Target, phenazine biosynthesis protein phzB 2 from Oscillospiraceae: MSEIDIRDFDPADDALRAKNAQTVQAFLALTGAELPRRMHLFCEEDDISYGEAFTKTGQPDIATGRAAVQQRLQQLANSYPALTWQGGKILVTADPNYLMADTDGTGSAHNADVGSYQHGGHFIHTFQMQDGKIRHYLQYKNPARELIEMGFTLPAPGEND

Starting design, an 83-residue minibinder: MLLEVEEITREEARLILLKTQYENIIENAQLYLRYLLENGDDDDDDYRRAREELREYLREKYEEYEEVEREYQEAKRRRERQQ

Predicted structure:
């Protein structure tokens, strides 16, 4: 028997799905110096999280807890003061509390070790929602591209471990 | 700015994340190949071998990516037939 996910969209969830999409719209609109304002879009739970799935170490980098998320948002505002979106889509699913977004971004970034650089690329975002607010956020981007944007050099052939 | 909202299946969501992973792999390999071409010594066997291995790796990853893209498009067409 074929199972079709679109047929699993329950109309009883339509209002919640729409509300959650509006929360994600607001989240994405807050960029640069406004990044700390994203905190108001997270639910009241103590175990909220904010992270990046693909990192230079190969391990996800996730801030867990309200204080850690607030601190992460301030750090990101300092590092990406001018990153903006040129377009994208919000993607909703049969689960009204699981959303994705697909965005393209560009803008200046700053790192204490290398100074200013131009950052950009394709970003995938995932949102686990609760009661119209975000509980868990995860961003997917290419960390190696960012290292090159910062001016780091690539290893020479034969430098494998 | 107000982004368009699109309904997708769970299968599409999984494939989007997998596609993103392949796109990163391919982009990273392309950047490294360009670096080797711009900075490599054509008389150095290690550089020539690295470029050859990287081109073969890229061909392999493009083939894998094309299969994932085909699966994604097929899942998208199945969803569109149900709408």

The binder's N-terminal segment paired with the target strand around I90 and V92. Its first helix lay across target M100, I124 and Y140, then passed N142, R145 and I148 to reach the loop around L154 and P157. Its second helix touched target P157 and I6. All structures were computed, as was every judgment that a mutation raised, lowered or preserved binding.

## Step 1: I8→M, R10→H, I16→W

This variant was predicted to reduce affinity sharply. Binder I8 had rested on target L91 and T93, and binder I16 on target M100 and I124, while position 10 had no steady partner. No reliable complex emerged. Tryptophan may have been too bulky, but the three mutations could not be separated.

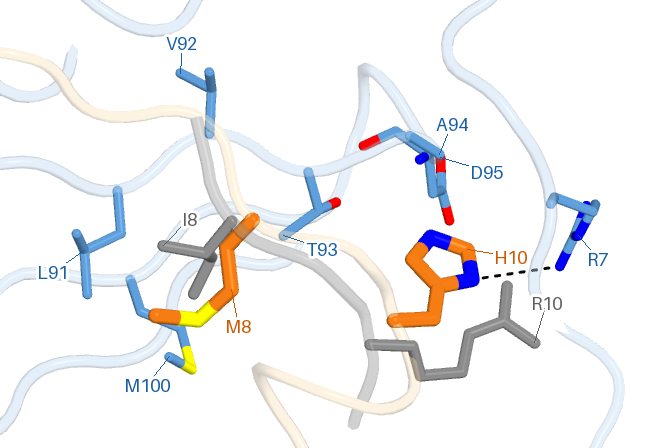
I8→M and R10→H near target L91, V92 and T93, with old side chains gray, new ones orange and target residues blue. Throughout, dashed lines are the polar contacts of just the one model drawn; the description keeps to bonds found in a majority of the models.

## Step 2: L3→F

When L3→F was introduced, the modelled complex was about as tight as the best design so far, still the starting design. Phenylalanine kept leucine's backbone hydrogen bond to target Q25 and its contacts with G87, G88 and I90, and reached further to residues including L28 and W85. The pocket apparently accepted a ring without rewarding it, and leucine stayed.

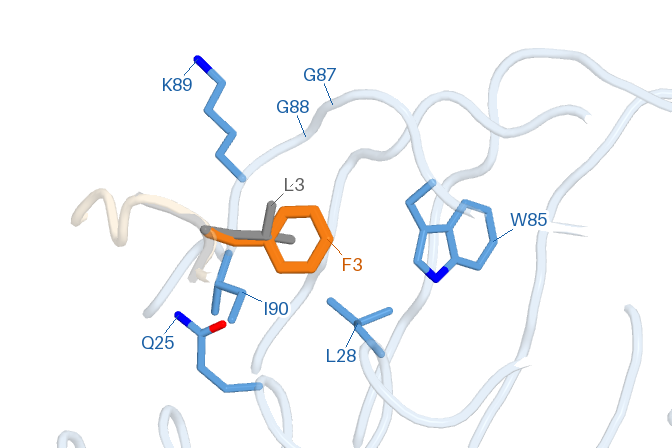
L3→F among target Q25, L28, W85 and I90.

## Step 3: I8→Q

The I8→Q variant was predicted to perform far worse than the best design so far. Glutamine retained the backbone hydrogen bond to target V92 and the contact with L91, but lost T93. Farther away, binder Y32 and Y35 let go of target L154. A polar amide probably suited the surface at L91 less well than a branched hydrocarbon did.

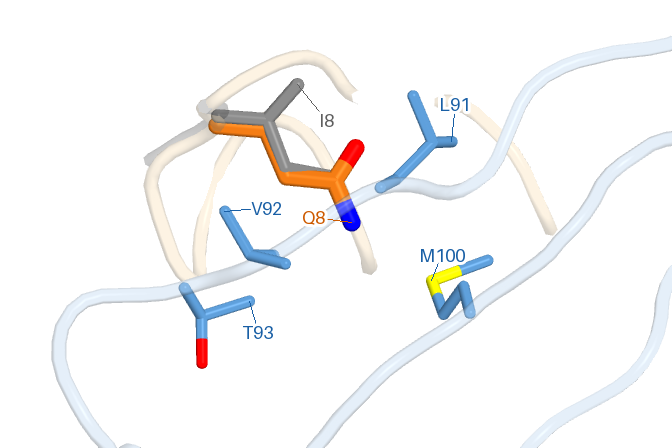
I8→Q beside target L91, V92, T93 and M100.

## Step 4: V5→F, E7→R, T9→R

Together, these mutations were computed to be strongly unfavorable. Binder V5 had contacted target I90 and V92, E7 had met F9 and V92, and T9 had met D5 and I6. The variant could not be placed with confidence. Three larger side chains may have crowded the paired strands.

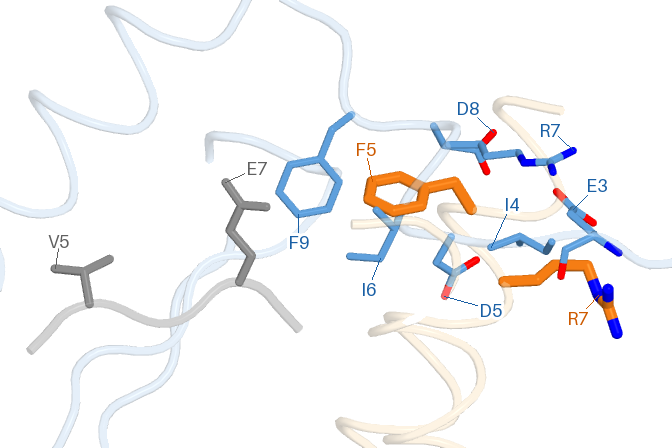
V5→F and E7→R, laid onto the earlier design's pose, near target I6, R7 and F9.

## Step 5: E7→M

With E7→M, the binder was expected to bind about as well as before. Methionine lay against target F9 and V92 just as glutamate had, suggesting that this contact needed no charge. The mutation was not kept at this step.

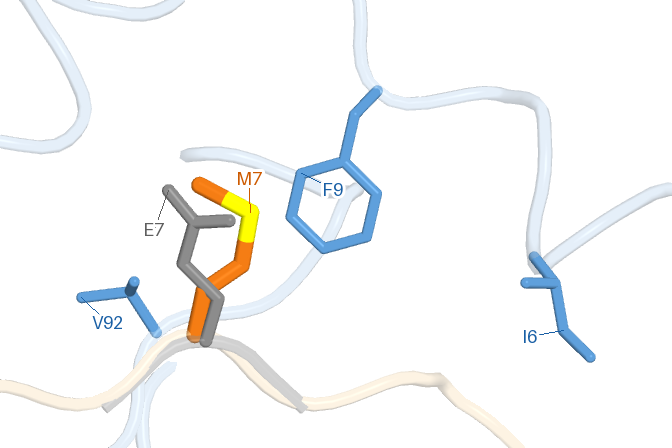
E7→M beside target I6, F9 and V92.

## Step 6: R10→S

R10→S was affinity-neutral in the prediction. Neither side chain held a consistent contact with the target, which probably explained why a long, charged residue could give way to a small one. Arginine remained.

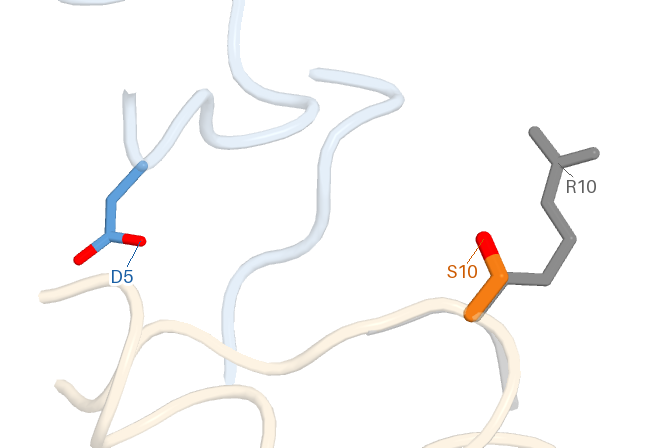
R10→S near target D5.

## Step 7: L3→A, I8→E, Y35→D

With these three mutations, the complex was predicted to be much weaker, and its geometry was uncertain. Alanine shortened the side chain that had covered target G87, G88 and I90, while acids replaced those on target L91 and L154. Burying charge against leucine is generally costly, though no single mutation could be blamed.

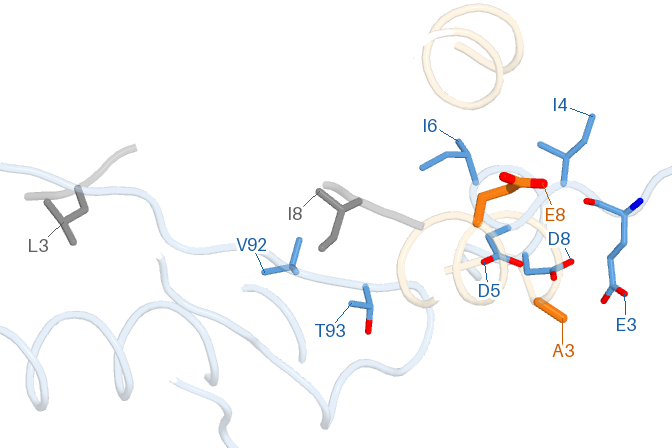
L3→A and I8→E, laid onto the earlier design's pose, near target I6, V92 and T93.

## Step 8: T9→M

The T9→M variant fell far behind the best design so far in predicted binding. Threonine had touched target D5 and I6, and with methionine no dependable pose was found. Position 9 directly preceded the binder's first helix, where threonine often acts as a cap. Loss of that role, or crowding by a longer side chain, would fit both this result and the variant containing T9→R.

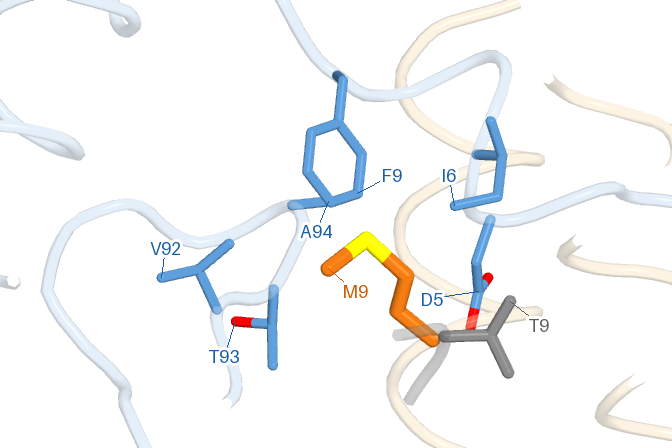
T9→M, laid onto the earlier design's pose, near target D5, I6 and T93.

## Step 9: E4→V

E4→V had no appreciable computed effect. Binder position 4 engaged target I90 through a backbone hydrogen bond, which valine preserved. The glutamate side chain seemed dispensable, but the change offered no gain and was dropped.

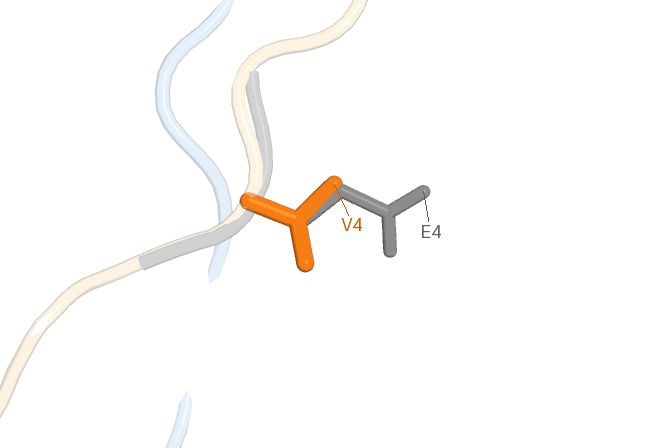
E4→V, with no target residue close enough to be drawn.

## Step 10: L31→F

With L31→F, the binder was predicted to bind better. Leucine had reached only target I148, whereas phenylalanine also met R145 and L154. The broad ring probably filled the space between the target's helix and loop more fully.

Neighboring contacts shifted too. Binder Y32 gave up target L154 and its hydrogen bond to the P155 backbone for contacts with A156 and P157, and binder Y35 moved from L154 to T153. This variant became the best design so far.

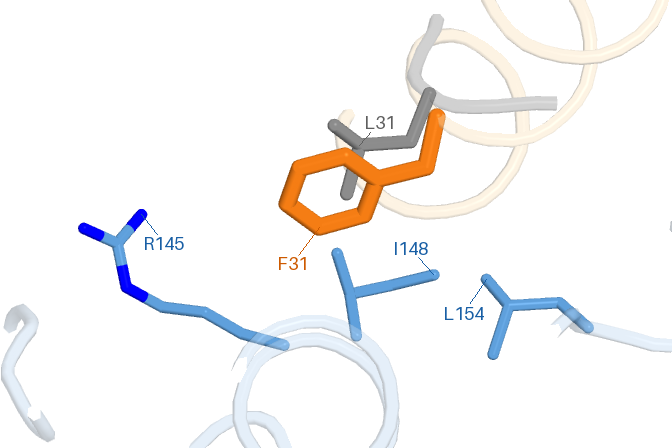
L31→F among target R145, I148 and L154.

## Step 11: M1→L, E11→Y, A13→P

This combination left predicted affinity essentially unchanged. Binder L1 settled on target W85, and binder P13 on Y98 and M100, where the original residues had made only glancing contact. Binder Y11 merely brushed target S2 and E3. The added contacts brought no net benefit, and none of the mutations was retained.

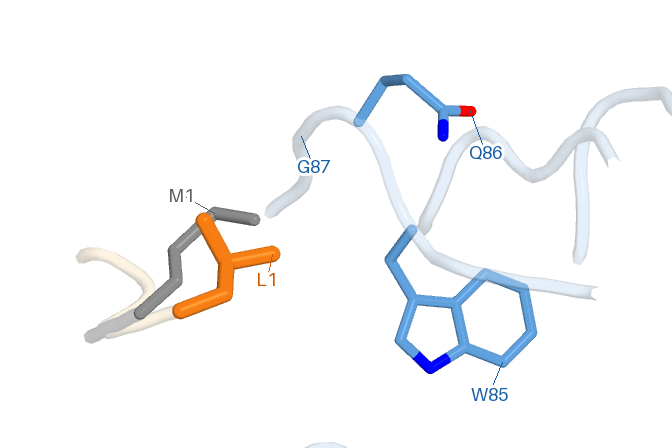
M1→L beside target W85, Q86 and G87.

## Step 12: Y57→R

When Y57→R was introduced, the modelled complex was no tighter or weaker. Tyrosine had lain against target P157 and G158, while arginine only grazed them and D161. The ring's contact with this loop therefore seemed to contribute little. Tyrosine stayed in place.

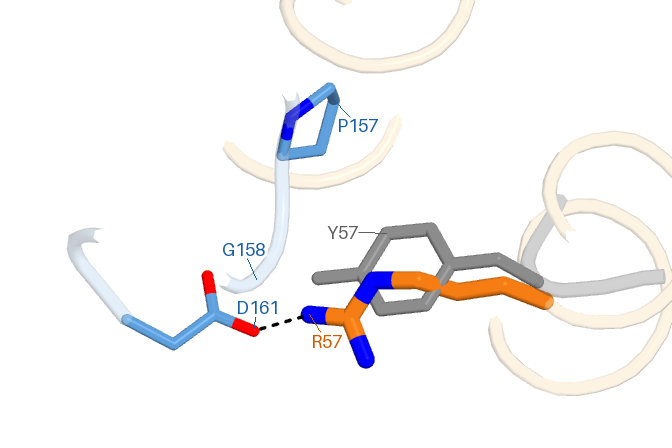
Y57→R near target P157, G158 and D161.

## Step 13: E4→K, L17→A, Q82→I

This variant was computed to perform far worse than the best design so far. Binder K4 kept the backbone bond to target I90, and binder I82 still touched target I6. Alanine at binder position 17, however, lost leucine's contacts with target M100 and Y140. A gap over that hydrophobic surface was the likeliest cause, although the charge reversal at position 4 could also have contributed.

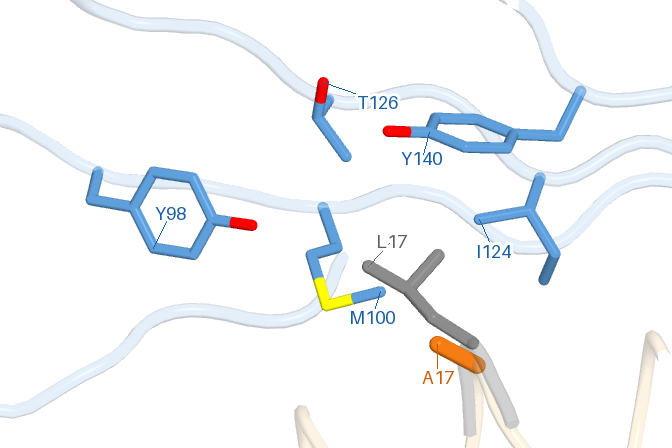
L17→A facing target M100, I124, T126 and Y140.

## Step 14: E7→M

Now tested alongside F31, E7→M again had no clear effect on predicted binding. Target F9 and V92 remained its partners, so the more hydrophobic side chain appeared interchangeable with glutamate. The best design so far was unchanged.

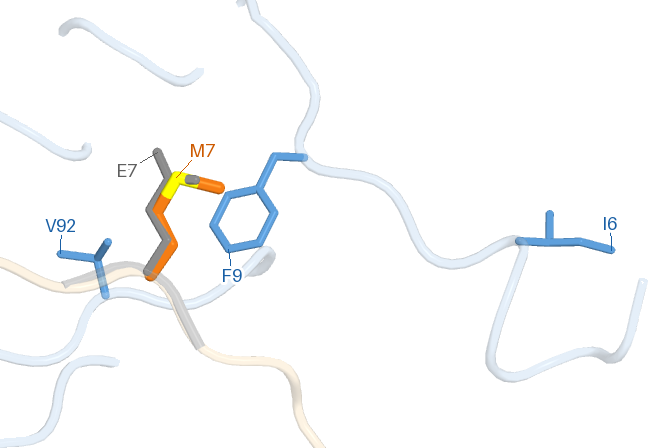
E7→M next to target I6, F9 and V92.

## Step 15: L2→F

With L2→F, the binder was expected to hold the target about as well as before. Both residues leaned on target Q25, so the ring found no new partner. Small additions nearby, binder M1 on target W85 and binder L3 on target K89, did not shift the outcome, and leucine was kept.

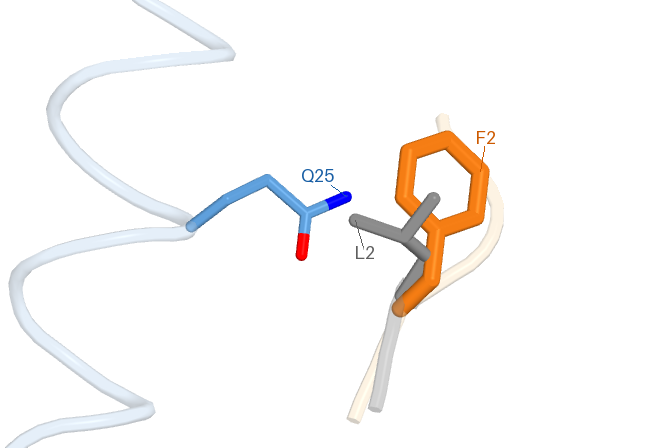
L2→F beside target Q25.

## Step 16: E7→M, T20→H, Y57→L

This variant was predicted to enhance affinity. Binder T20 had touched only target I124. Histidine kept that contact, added H122, Y140 and K141, and formed a hydrogen bond to the H122 backbone. Binder E23 also gained a hydrogen bond to target H122, while binder Y32 regained target L154 and F31 lost it.

Binder M7 retained its usual partners, and L57 made no lasting target contact. Since E7→M alone had been neutral, histidine was the most plausible source of the gain, offering both a flat ring and a polar group. It was never tested alone, however. All three mutations were carried into the new best design so far.

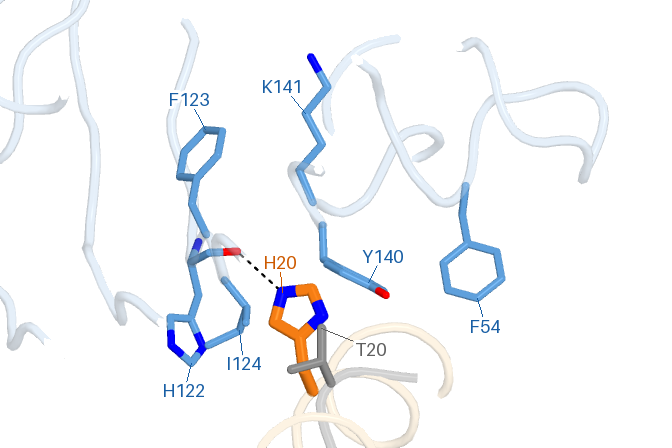
T20→H among target H122, I124, Y140 and K141.

## Step 17: L2→F

On this background, L2→F left the computed strength of the complex much the same. Phenylalanine again met only target Q25, and binder Q82 lost a distant contact with target D5. Extra bulk at position 2 seemed to offer nothing, and it was not adopted.

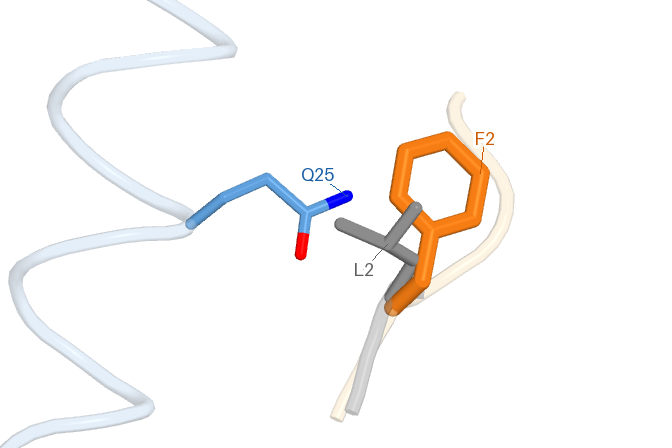
L2→F next to target Q25.

## What the target favored

The best design overall came from step 16 and carried E7→M, T20→H, L31→F and Y57→L. It had a confidently modelled interface and was predicted to bind better than the starting design.

Final design: MLLEVEMITREEARLILLKHQYENIIENAQFYLRYLLENGDDDDDDYRRAREELRELLREKYEEYEEVEREYQEAKRRRERQQ

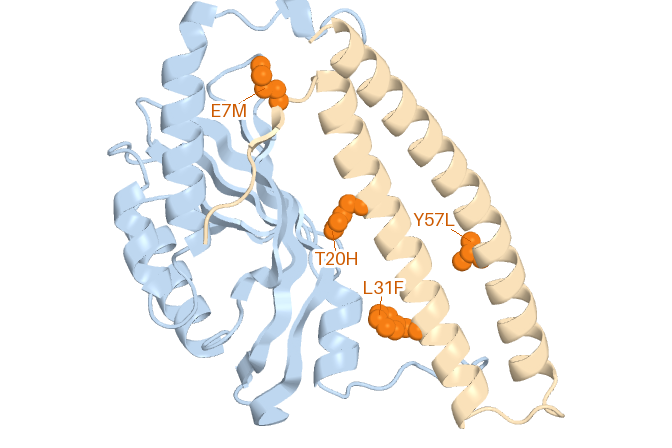
The whole final complex, with the target pale blue, the binder pale orange and side chains that differ from the start as orange spheres.

The predictions favored preserving the backbone pairing of binder positions 4, 6 and 8 with target I90 and V92, with isoleucine at 8 against target L91 and threonine at 9. Position 3 accepted either leucine or phenylalanine.

Along the first helix, they favored aliphatic side chains at 16 and 17 over target M100 and I124, and probably histidine at 20 beside target H122 and Y140. Phenylalanine at 31, against target R145 and I148, was the only isolated improvement. Binder N24, E27 and N28 supplied polar partners for target N142 and R145, and Y32 and Y35 covered target L154, though none of these was varied alone.

Binder positions 2, 4, 7, 10 and 57 each tolerated a single substitution without predicted gain. The clearest changes to avoid were glutamine at 8 and methionine at 9. Shrinking L3 or L17, enlarging V5 or I16, and placing acids at 8 or 35 also looked risky, but that evidence came only from combined mutations.